# Designing a minibinder for Brucella single-stranded DNA-binding protein

Phe76 stood out at this site on Brucella single-stranded DNA-binding protein: an aromatic side chain on a target strand, with binder side chains gathered around it. Nearby, the target offered a strand edge at Ser43 to Ser46 and a nonpolar patch at Trp24 and Met26.

Target sequence: MIKIEVASNHVDERSGTRADGSKWTMRSQEIYVDTGDKYPAKSSVSLEEGQAAYAVGFYTLAPASVKTGEYGRLEFTRRIVLAPISSSPAPRAS

Starting minibinder, 86 residues: HPNVEVTARRRKPNKWTAYVRTKDGRFIRIDIDVDDDGFVMVTVYRENGRLIKLNNGFPPPPEPIDTVEAARAFALEKAKEALGLQ

Nothing was tested at the bench, so all structures and binding effects here are model predictions. Each variant was built on the working design, meaning the best one so far, and compared with it. Mutations were always in the binder.

## 1. Arg11 to Ile

Changing Arg11 to Ile made no appreciable difference to predicted binding, and it was not kept. On the first strand, the arginine had sat near the target's Arg73, whereas isoleucine only grazed target Glu70. That pairing of positive charges apparently cost little.

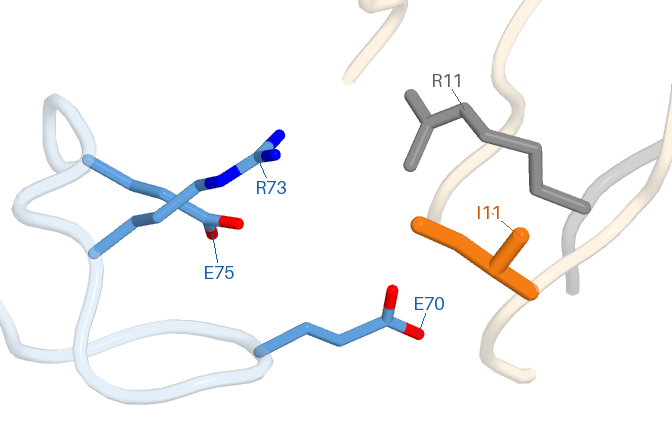
Arg11 to Ile near target Glu70, Arg73 and Glu75, with the old side chain gray, the new one orange and the target's residues blue. Dashes in these pictures mark polar contacts in a single prediction; only those that persist from model to model count as bonds in the text.

## 2. Phe58 to Leu

Phe58 to Leu gave a predicted gain and entered the working design. Either side chain at this loop position only brushed the target's Met26, so the local contacts offered little explanation. Elsewhere, binder Lys53 gained a hydrogen bond to the backbone of target Lys42, while binder Asn56 lost one to target Ser46, suggesting that the segment had settled differently.

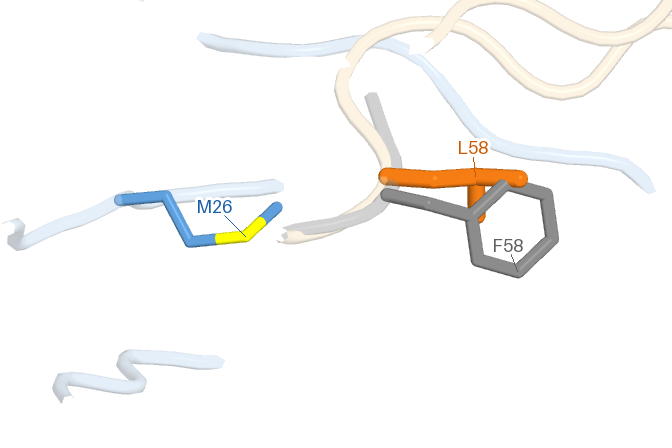
Phe58 to Leu beside target Met26.

## 3. Pro62 to His

With Pro62 changed to His, predicted binding stayed about level, and proline was retained. This loop residue had lightly touched the target's Ala19, and histidine found no lasting partner. The position was probably too peripheral to matter much.

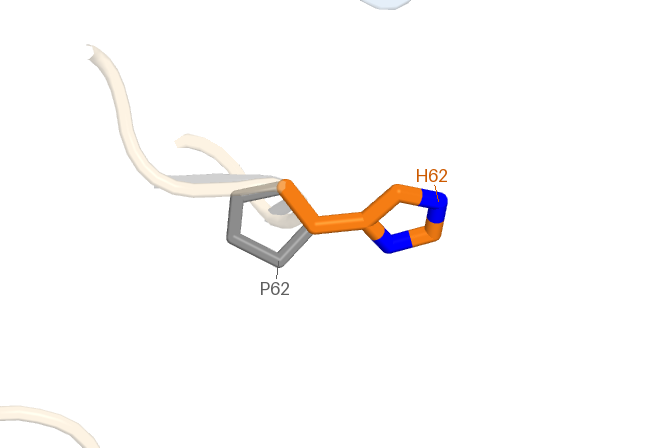
Pro62 to His, with no target residue close enough to show.

## 4. Leu54 to Ser

Leu54 to Ser was expected to hurt badly and was discarded. On the fifth strand, leucine had packed against the target's Phe76 and Ile80 while its backbone hydrogen-bonded to target Ser43 and Ser44. With serine, the binder could not be placed reliably. Serine can make the same backbone bonds, so the missing nonpolar bulk was the likely cause.

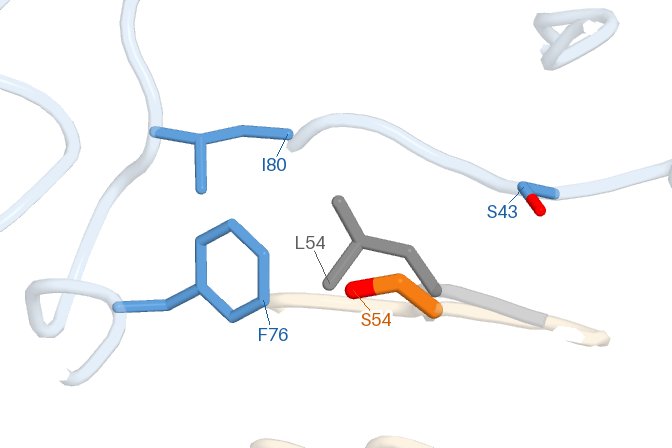
Leu54 to Ser, overlaid on the earlier design's pose, with target Ser43, Phe76 and Ile80.

## 5. Thr43 to Leu, Arg50 to Glu and Asn55 to Asp

Together, Thr43 to Leu, Arg50 to Glu and Asn55 to Asp were expected to help, and all three were carried forward. Position 43, on the fourth strand, still met the target's Phe76, now with a more hydrophobic side chain. Loop residue 50 traded a salt bridge with target Asp37 for packing against target Thr35. On the fifth strand, Asp55 kept the hydrogen bond to the backbone of target Ser44 and added one to its hydroxyl.

Binder Met41, Leu51 and Lys53 also picked up packing against target Ile80, Ile2 and Ala41, respectively. Better cover for the aromatic ring and the added hydrogen bond were both plausible contributors, but no mutation was tested alone.

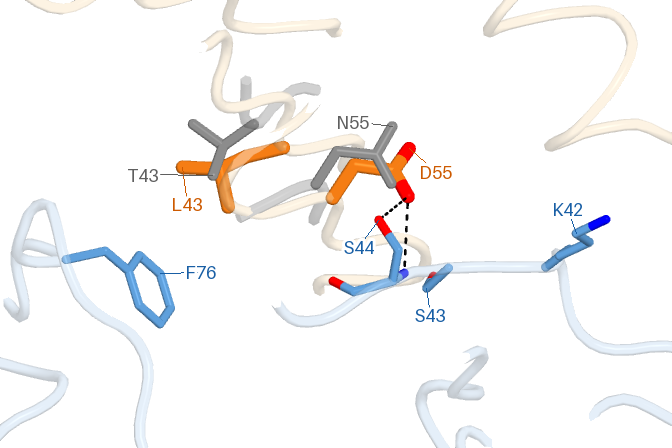
Asn55 to Asp and Thr43 to Leu, with target Lys42, Ser43, Ser44 and Phe76.

## 6. Glu50 to Thr, Leu54 to Thr and Asn56 to Met

Combining Glu50 to Thr, Leu54 to Thr and Asn56 to Met brought a large predicted loss, and none was kept. No dependable binding arrangement emerged. In the working design, the loop residue Asn56 had hydrogen-bonded to the target's Ser46 and to the backbone of its Arg78 and Ile80, a job that methionine's side chain is poorly suited for. Threonine at 54 also offered less nonpolar reach toward target Phe76. Either could have been responsible, as could the change at 50 beside target Thr35.

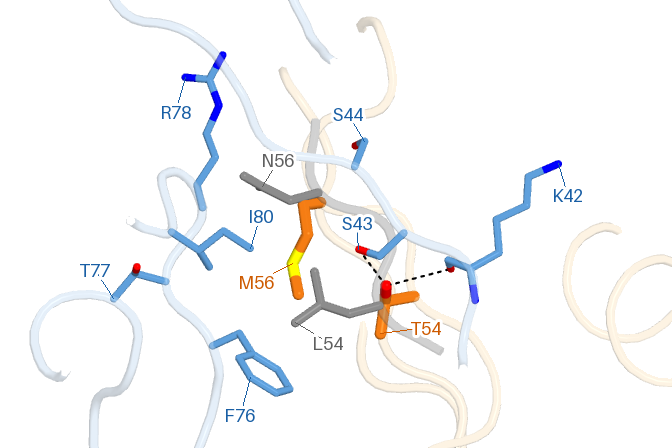
Asn56 to Met and Leu54 to Thr, with target residues including Ser44, Phe76, Arg78 and Ile80.

## 7. Asp35 to Gln, Asn56 to Gln and Pro59 to Ser

Asp35 to Gln, Asn56 to Gln and Pro59 to Ser were jointly expected to hurt a great deal, so the working design stood. On the third strand, position 35 went from a salt bridge with the target's Arg78 to simple packing. In the loop, Pro59 had lain against target Arg14, Trp24 and Met26, but serine reached only Trp24. Gln56 still made extensive hydrogen bonds, though its extra length may have shifted the neighboring strand, since binder Leu54 lost contact with target Phe76. The three effects could not be separated.

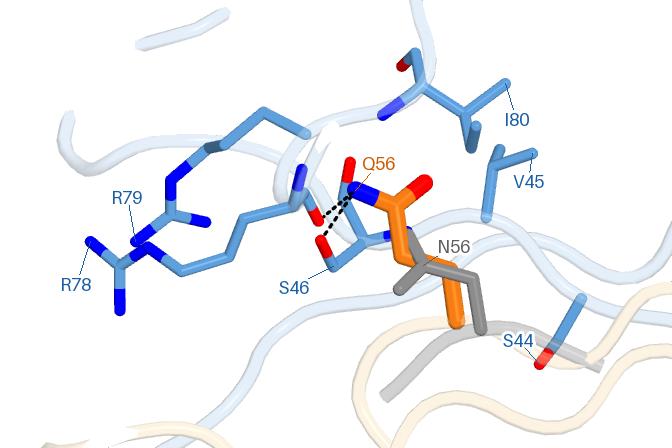
Asn56 to Gln among target Ser44 to Ser46 and Arg78 to Ile80.

## 8. Leu54 to Trp

Replacing Leu54 with Trp produced a steep predicted loss, and leucine stayed. Where leucine had paired with the target's strand and touched its Phe76, tryptophan left the complex without a trustworthy arrangement. The indole was probably too bulky. Read alongside the serine variant, this suggested that the position needed both hydrophobicity and a suitable size.

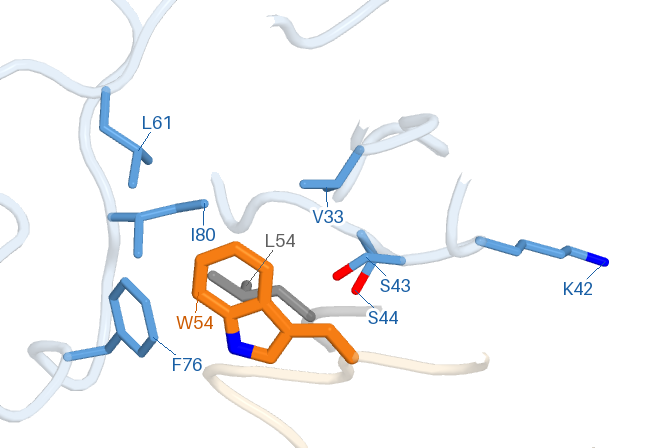
Leu54 to Trp, with target residues including Val33, Leu61, Phe76 and Ile80.

## 9. Leu43 to Tyr

Leu43 to Tyr was expected to hurt substantially and was dropped. Tyrosine still rested against the target's Phe76, but binder Met41, Leu51 and Ile52 lost their packing with target Ile80, Ile2 and Thr35, respectively. The larger ring may have held the surrounding surfaces apart while preserving its own contact.

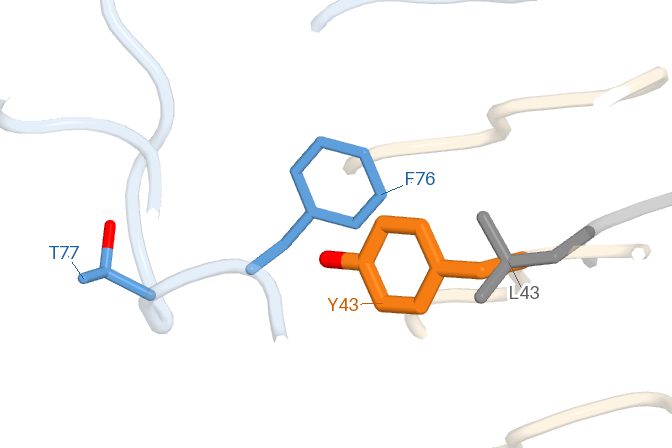
Leu43 to Tyr beside target Phe76 and Thr77.

## 10. Asp55 to Tyr

For Asp55 to Tyr, the prediction was a large loss, and aspartate was retained. Its hydrogen bonds to the backbone and hydroxyl of the target's Ser44 gave way to glancing contacts with target Lys42 and Ser44. Neighboring binder residues gained some packing, which apparently could not replace a short polar side chain at the strand edge.

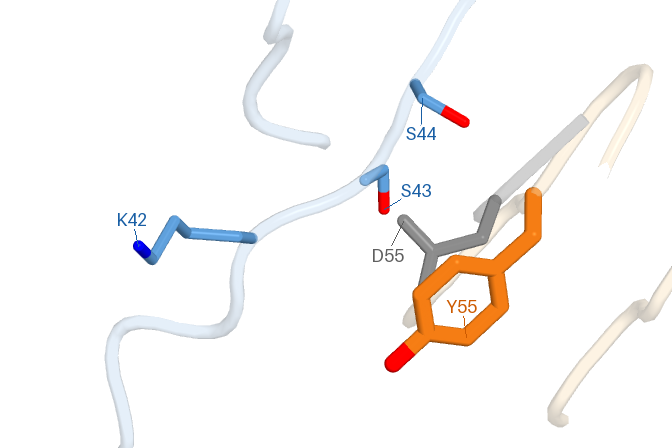
Asp55 to Tyr beside target Lys42, Ser43 and Ser44.

## 11. Asp35 to Ser

Asp35 to Ser was expected to help and became part of the working design. The salt bridge to the target's Arg78 was replaced by a hydrogen bond and packing with the same arginine. Elsewhere, binder Lys12 gained a salt bridge to target Glu70, although binder Leu54 lost its packing with target Phe76. A small hydroxyl may have fitted beside Arg78 more comfortably than a carboxylate, which is costly to strip of water.

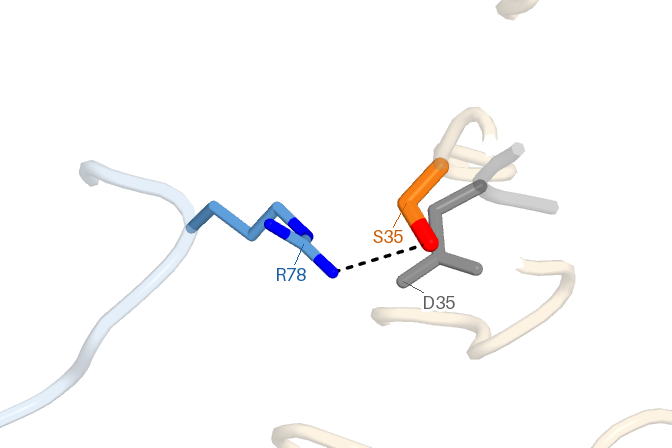
Asp35 to Ser beside target Arg78.

## 12. Phe39 to Asn

Swapping Phe39 for Asn led to a severe predicted loss and was rejected. From the fourth strand, phenylalanine had covered the target's Trp24 and Met26, and with asparagine the binder's placement became uncertain. A small amide was presumably a poor substitute for a broad ring against those nonpolar side chains.

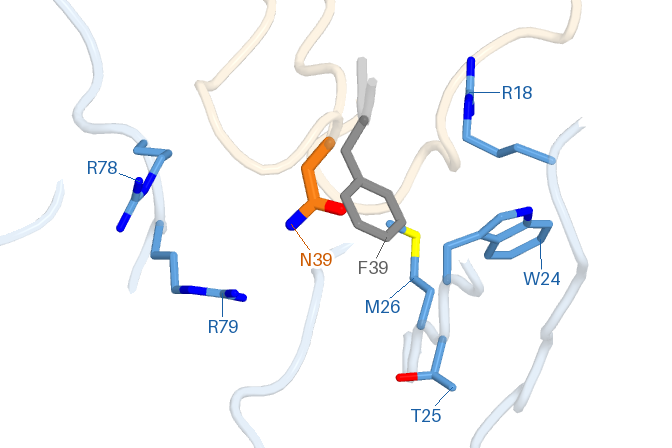
Phe39 to Asn, with target residues including Trp24, Met26 and Arg78.

## 13. Ser35 to Thr, Ile52 to Leu and Asn56 to Asp

The set of Ser35 to Thr, Ile52 to Leu and Asn56 to Asp gave a large predicted loss and was not adopted. Thr35 hardly reached the target's Arg78, while position 52 on the fifth strand stayed against target Thr35. Asp56 kept a hydrogen bond to target Ser46 but lost the one to the backbone of target Ile80. That fitted aspartate's lack of an amide donor, although this variant could not isolate the cause.

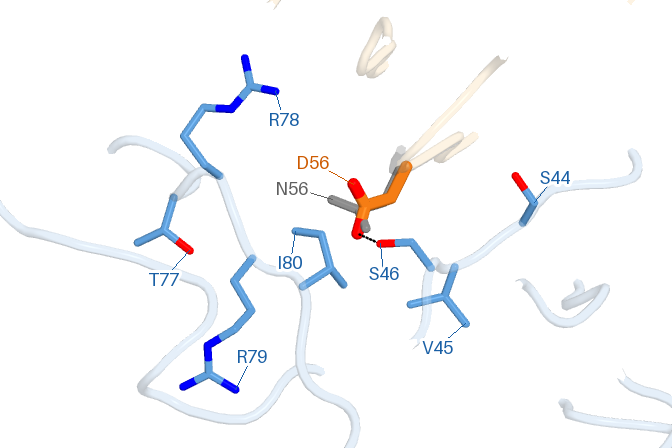
Asn56 to Asp, with target residues including Ser44, Ser46, Arg78 and Ile80.

## 14. Gly57 to His

Gly57 to His was expected to hurt sharply, and the working design kept glycine. This loop residue had only skimmed the target's Met26 and Ser46, yet with histidine no reliable complex was found. The loop, as it sat in this design, may have lacked room for a side chain.

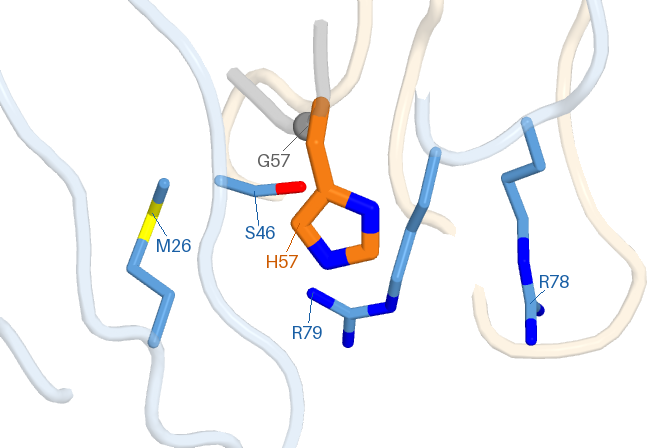
Gly57 to His near target Met26, Ser46, Arg78 and Arg79.

## 15. Val40 to Pro

Changing Val40 to Pro yielded a predicted gain, and the mutation was kept. Neither residue made lasting contact with the target from this spot on the fourth strand. However, binder Leu54 now packed against target Leu61, and the backbone of binder Gly57 hydrogen-bonded to target Ser44. Proline often disrupts strands, but here its restricted backbone may have adjusted how the binding face was presented.

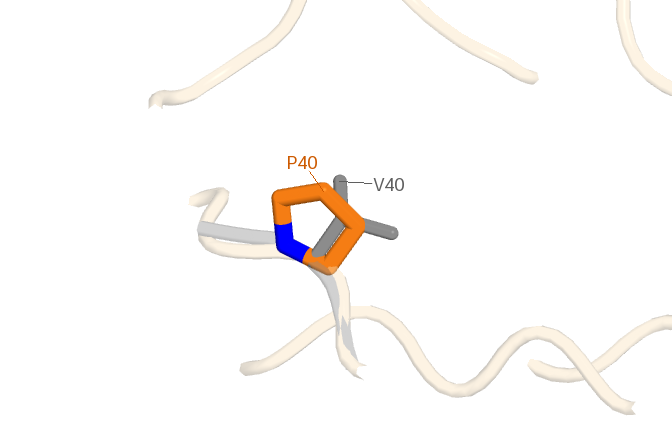
Val40 to Pro, with no target residue near enough to draw.

## 16. Asn56 to Phe

Asn56 to Phe came with a heavy predicted loss and was set aside. The ring packed against the target's Phe76 and Ile80, but the hydrogen bond to the backbone of target Arg78 disappeared. Binder residues 50 to 52 also lost packing with target Thr35 and Ile2. Extra nonpolar contact seemed to be poor compensation for the amide.

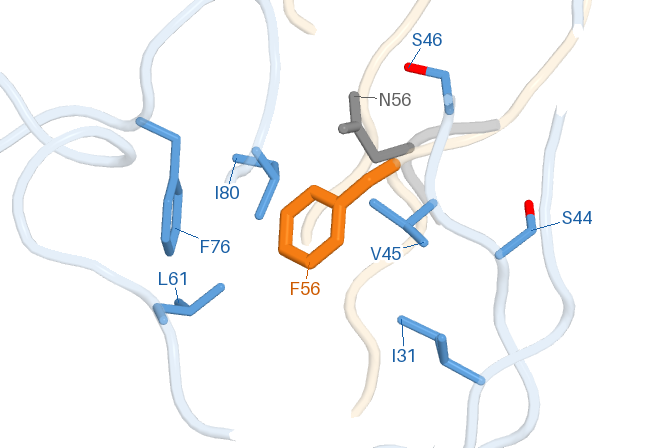
Asn56 to Phe, with target residues including Ser44, Leu61, Phe76 and Ile80.

## 17. Gly57 to Leu

Mutating Gly57 to Leu was expected to hurt greatly, so it was not carried forward. Glycine's backbone had bonded to the target's Ser44, whereas the leucine variant had no well-defined position on the target. A branched, nonpolar side chain may have fitted poorly beside this polar strand edge.

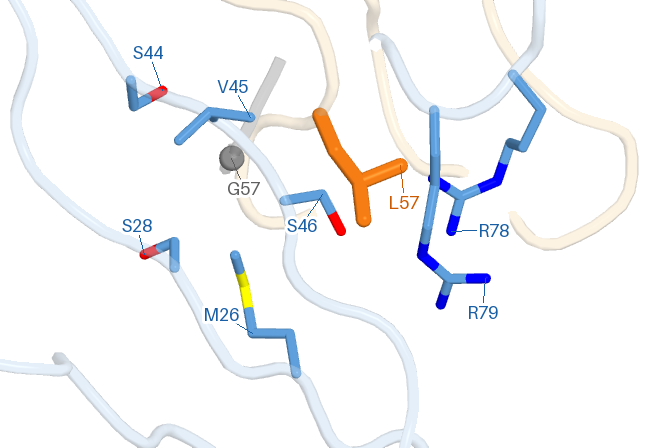
Gly57 to Leu, overlaid on the earlier design's pose, with target residues including Met26, Ser44 and Ser46.

## 18. Gly57 to His

Gly57 to His, made on the design containing Pro40, gave a predicted gain and was kept. Histidine gave up glycine's backbone bond to the target's Ser44 and packed against target Met26 and Ser46. Binder Asp33 and Asp37 gained salt bridges to target Arg78 and Arg18, respectively, while the one between binder Lys15 and target Glu75 was lost.

The same mutation had been a large predicted loss in variant 14, and the two backgrounds differed only at position 40. Proline perhaps shifted the binder enough to accommodate a flat, polar ring, though not leucine.

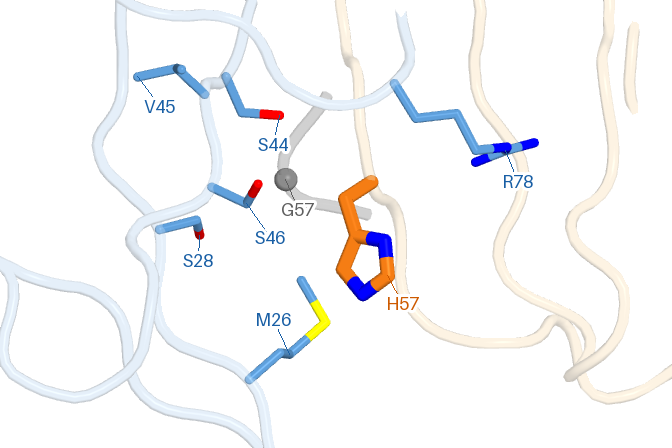
Gly57 to His, with target residues including Met26, Ser44, Ser46 and Arg78.

## 19. Asn56 to Leu

Asn56 to Leu caused a large predicted loss, and asparagine stayed. Leucine preserved the packing against the target's Ile80 but lost the hydrogen bonds to target Ser46 and Arg78. Because the two side chains are similar in size, this pointed to the amide's chemistry as the important feature.

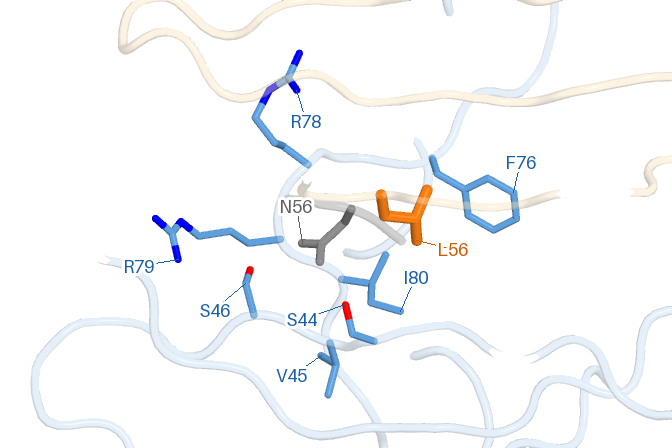
Asn56 to Leu, with target residues including Ser46, Arg78 and Ile80.

## What this target wants from a binder

The best design was variant 18, whose predicted binding was far better than that of the start and whose interface was modelled with confidence. It carried Asp35 to Ser, Val40 to Pro, Thr43 to Leu, Arg50 to Glu, Asn55 to Asp, Gly57 to His and Phe58 to Leu.

Final sequence: HPNVEVTARRRKPNKWTAYVRTKDGRFIRIDIDVSDDGFPMVLVYRENGELIKLDNHLPPPPEPIDTVEAARAFALEKAKEALGLQ

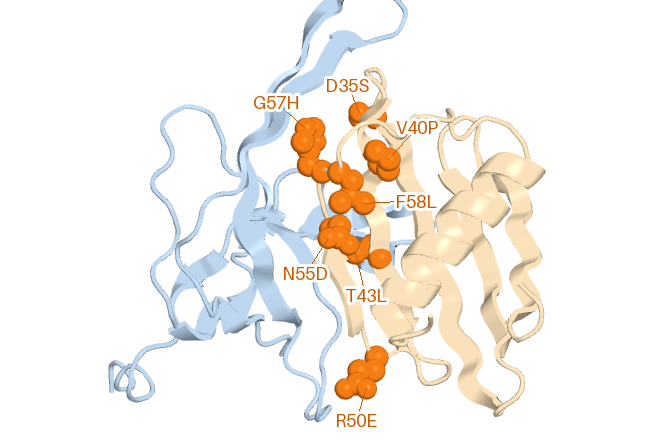
The final complex, with the target pale blue, the binder pale orange and the side chains that differ from the start as orange spheres.

The predictions favored a binder that laid residues 54 to 56 along the target's Ser43 to Ser46 strand edge. That meant a medium-sized hydrophobic leucine at 54 against target Ile80, a short hydrogen-bonding residue at 55 for target Ser44, and asparagine at 56 to link target Ser46 with the backbone around target Arg78. Every variant that replaced Asn56, alone or in combination, was a large predicted loss.

Around that strand, they favored nonpolar cover: binder Phe39 and Pro59 over target Trp24 and Met26, and binder Met41, Leu43 and Leu51 around target Phe76. Serine was preferred to aspartate at binder position 35, and histidine at 57 was favored only with proline at 40, so a rejected mutation can deserve another try once its background changes.

The changes to avoid, by these predictions, were large aromatics at binder positions 43 and 54 to 56, small polar residues at 39 and 54, and leucine at 57. The peripheral mutations at 11 and 62 made little predicted difference.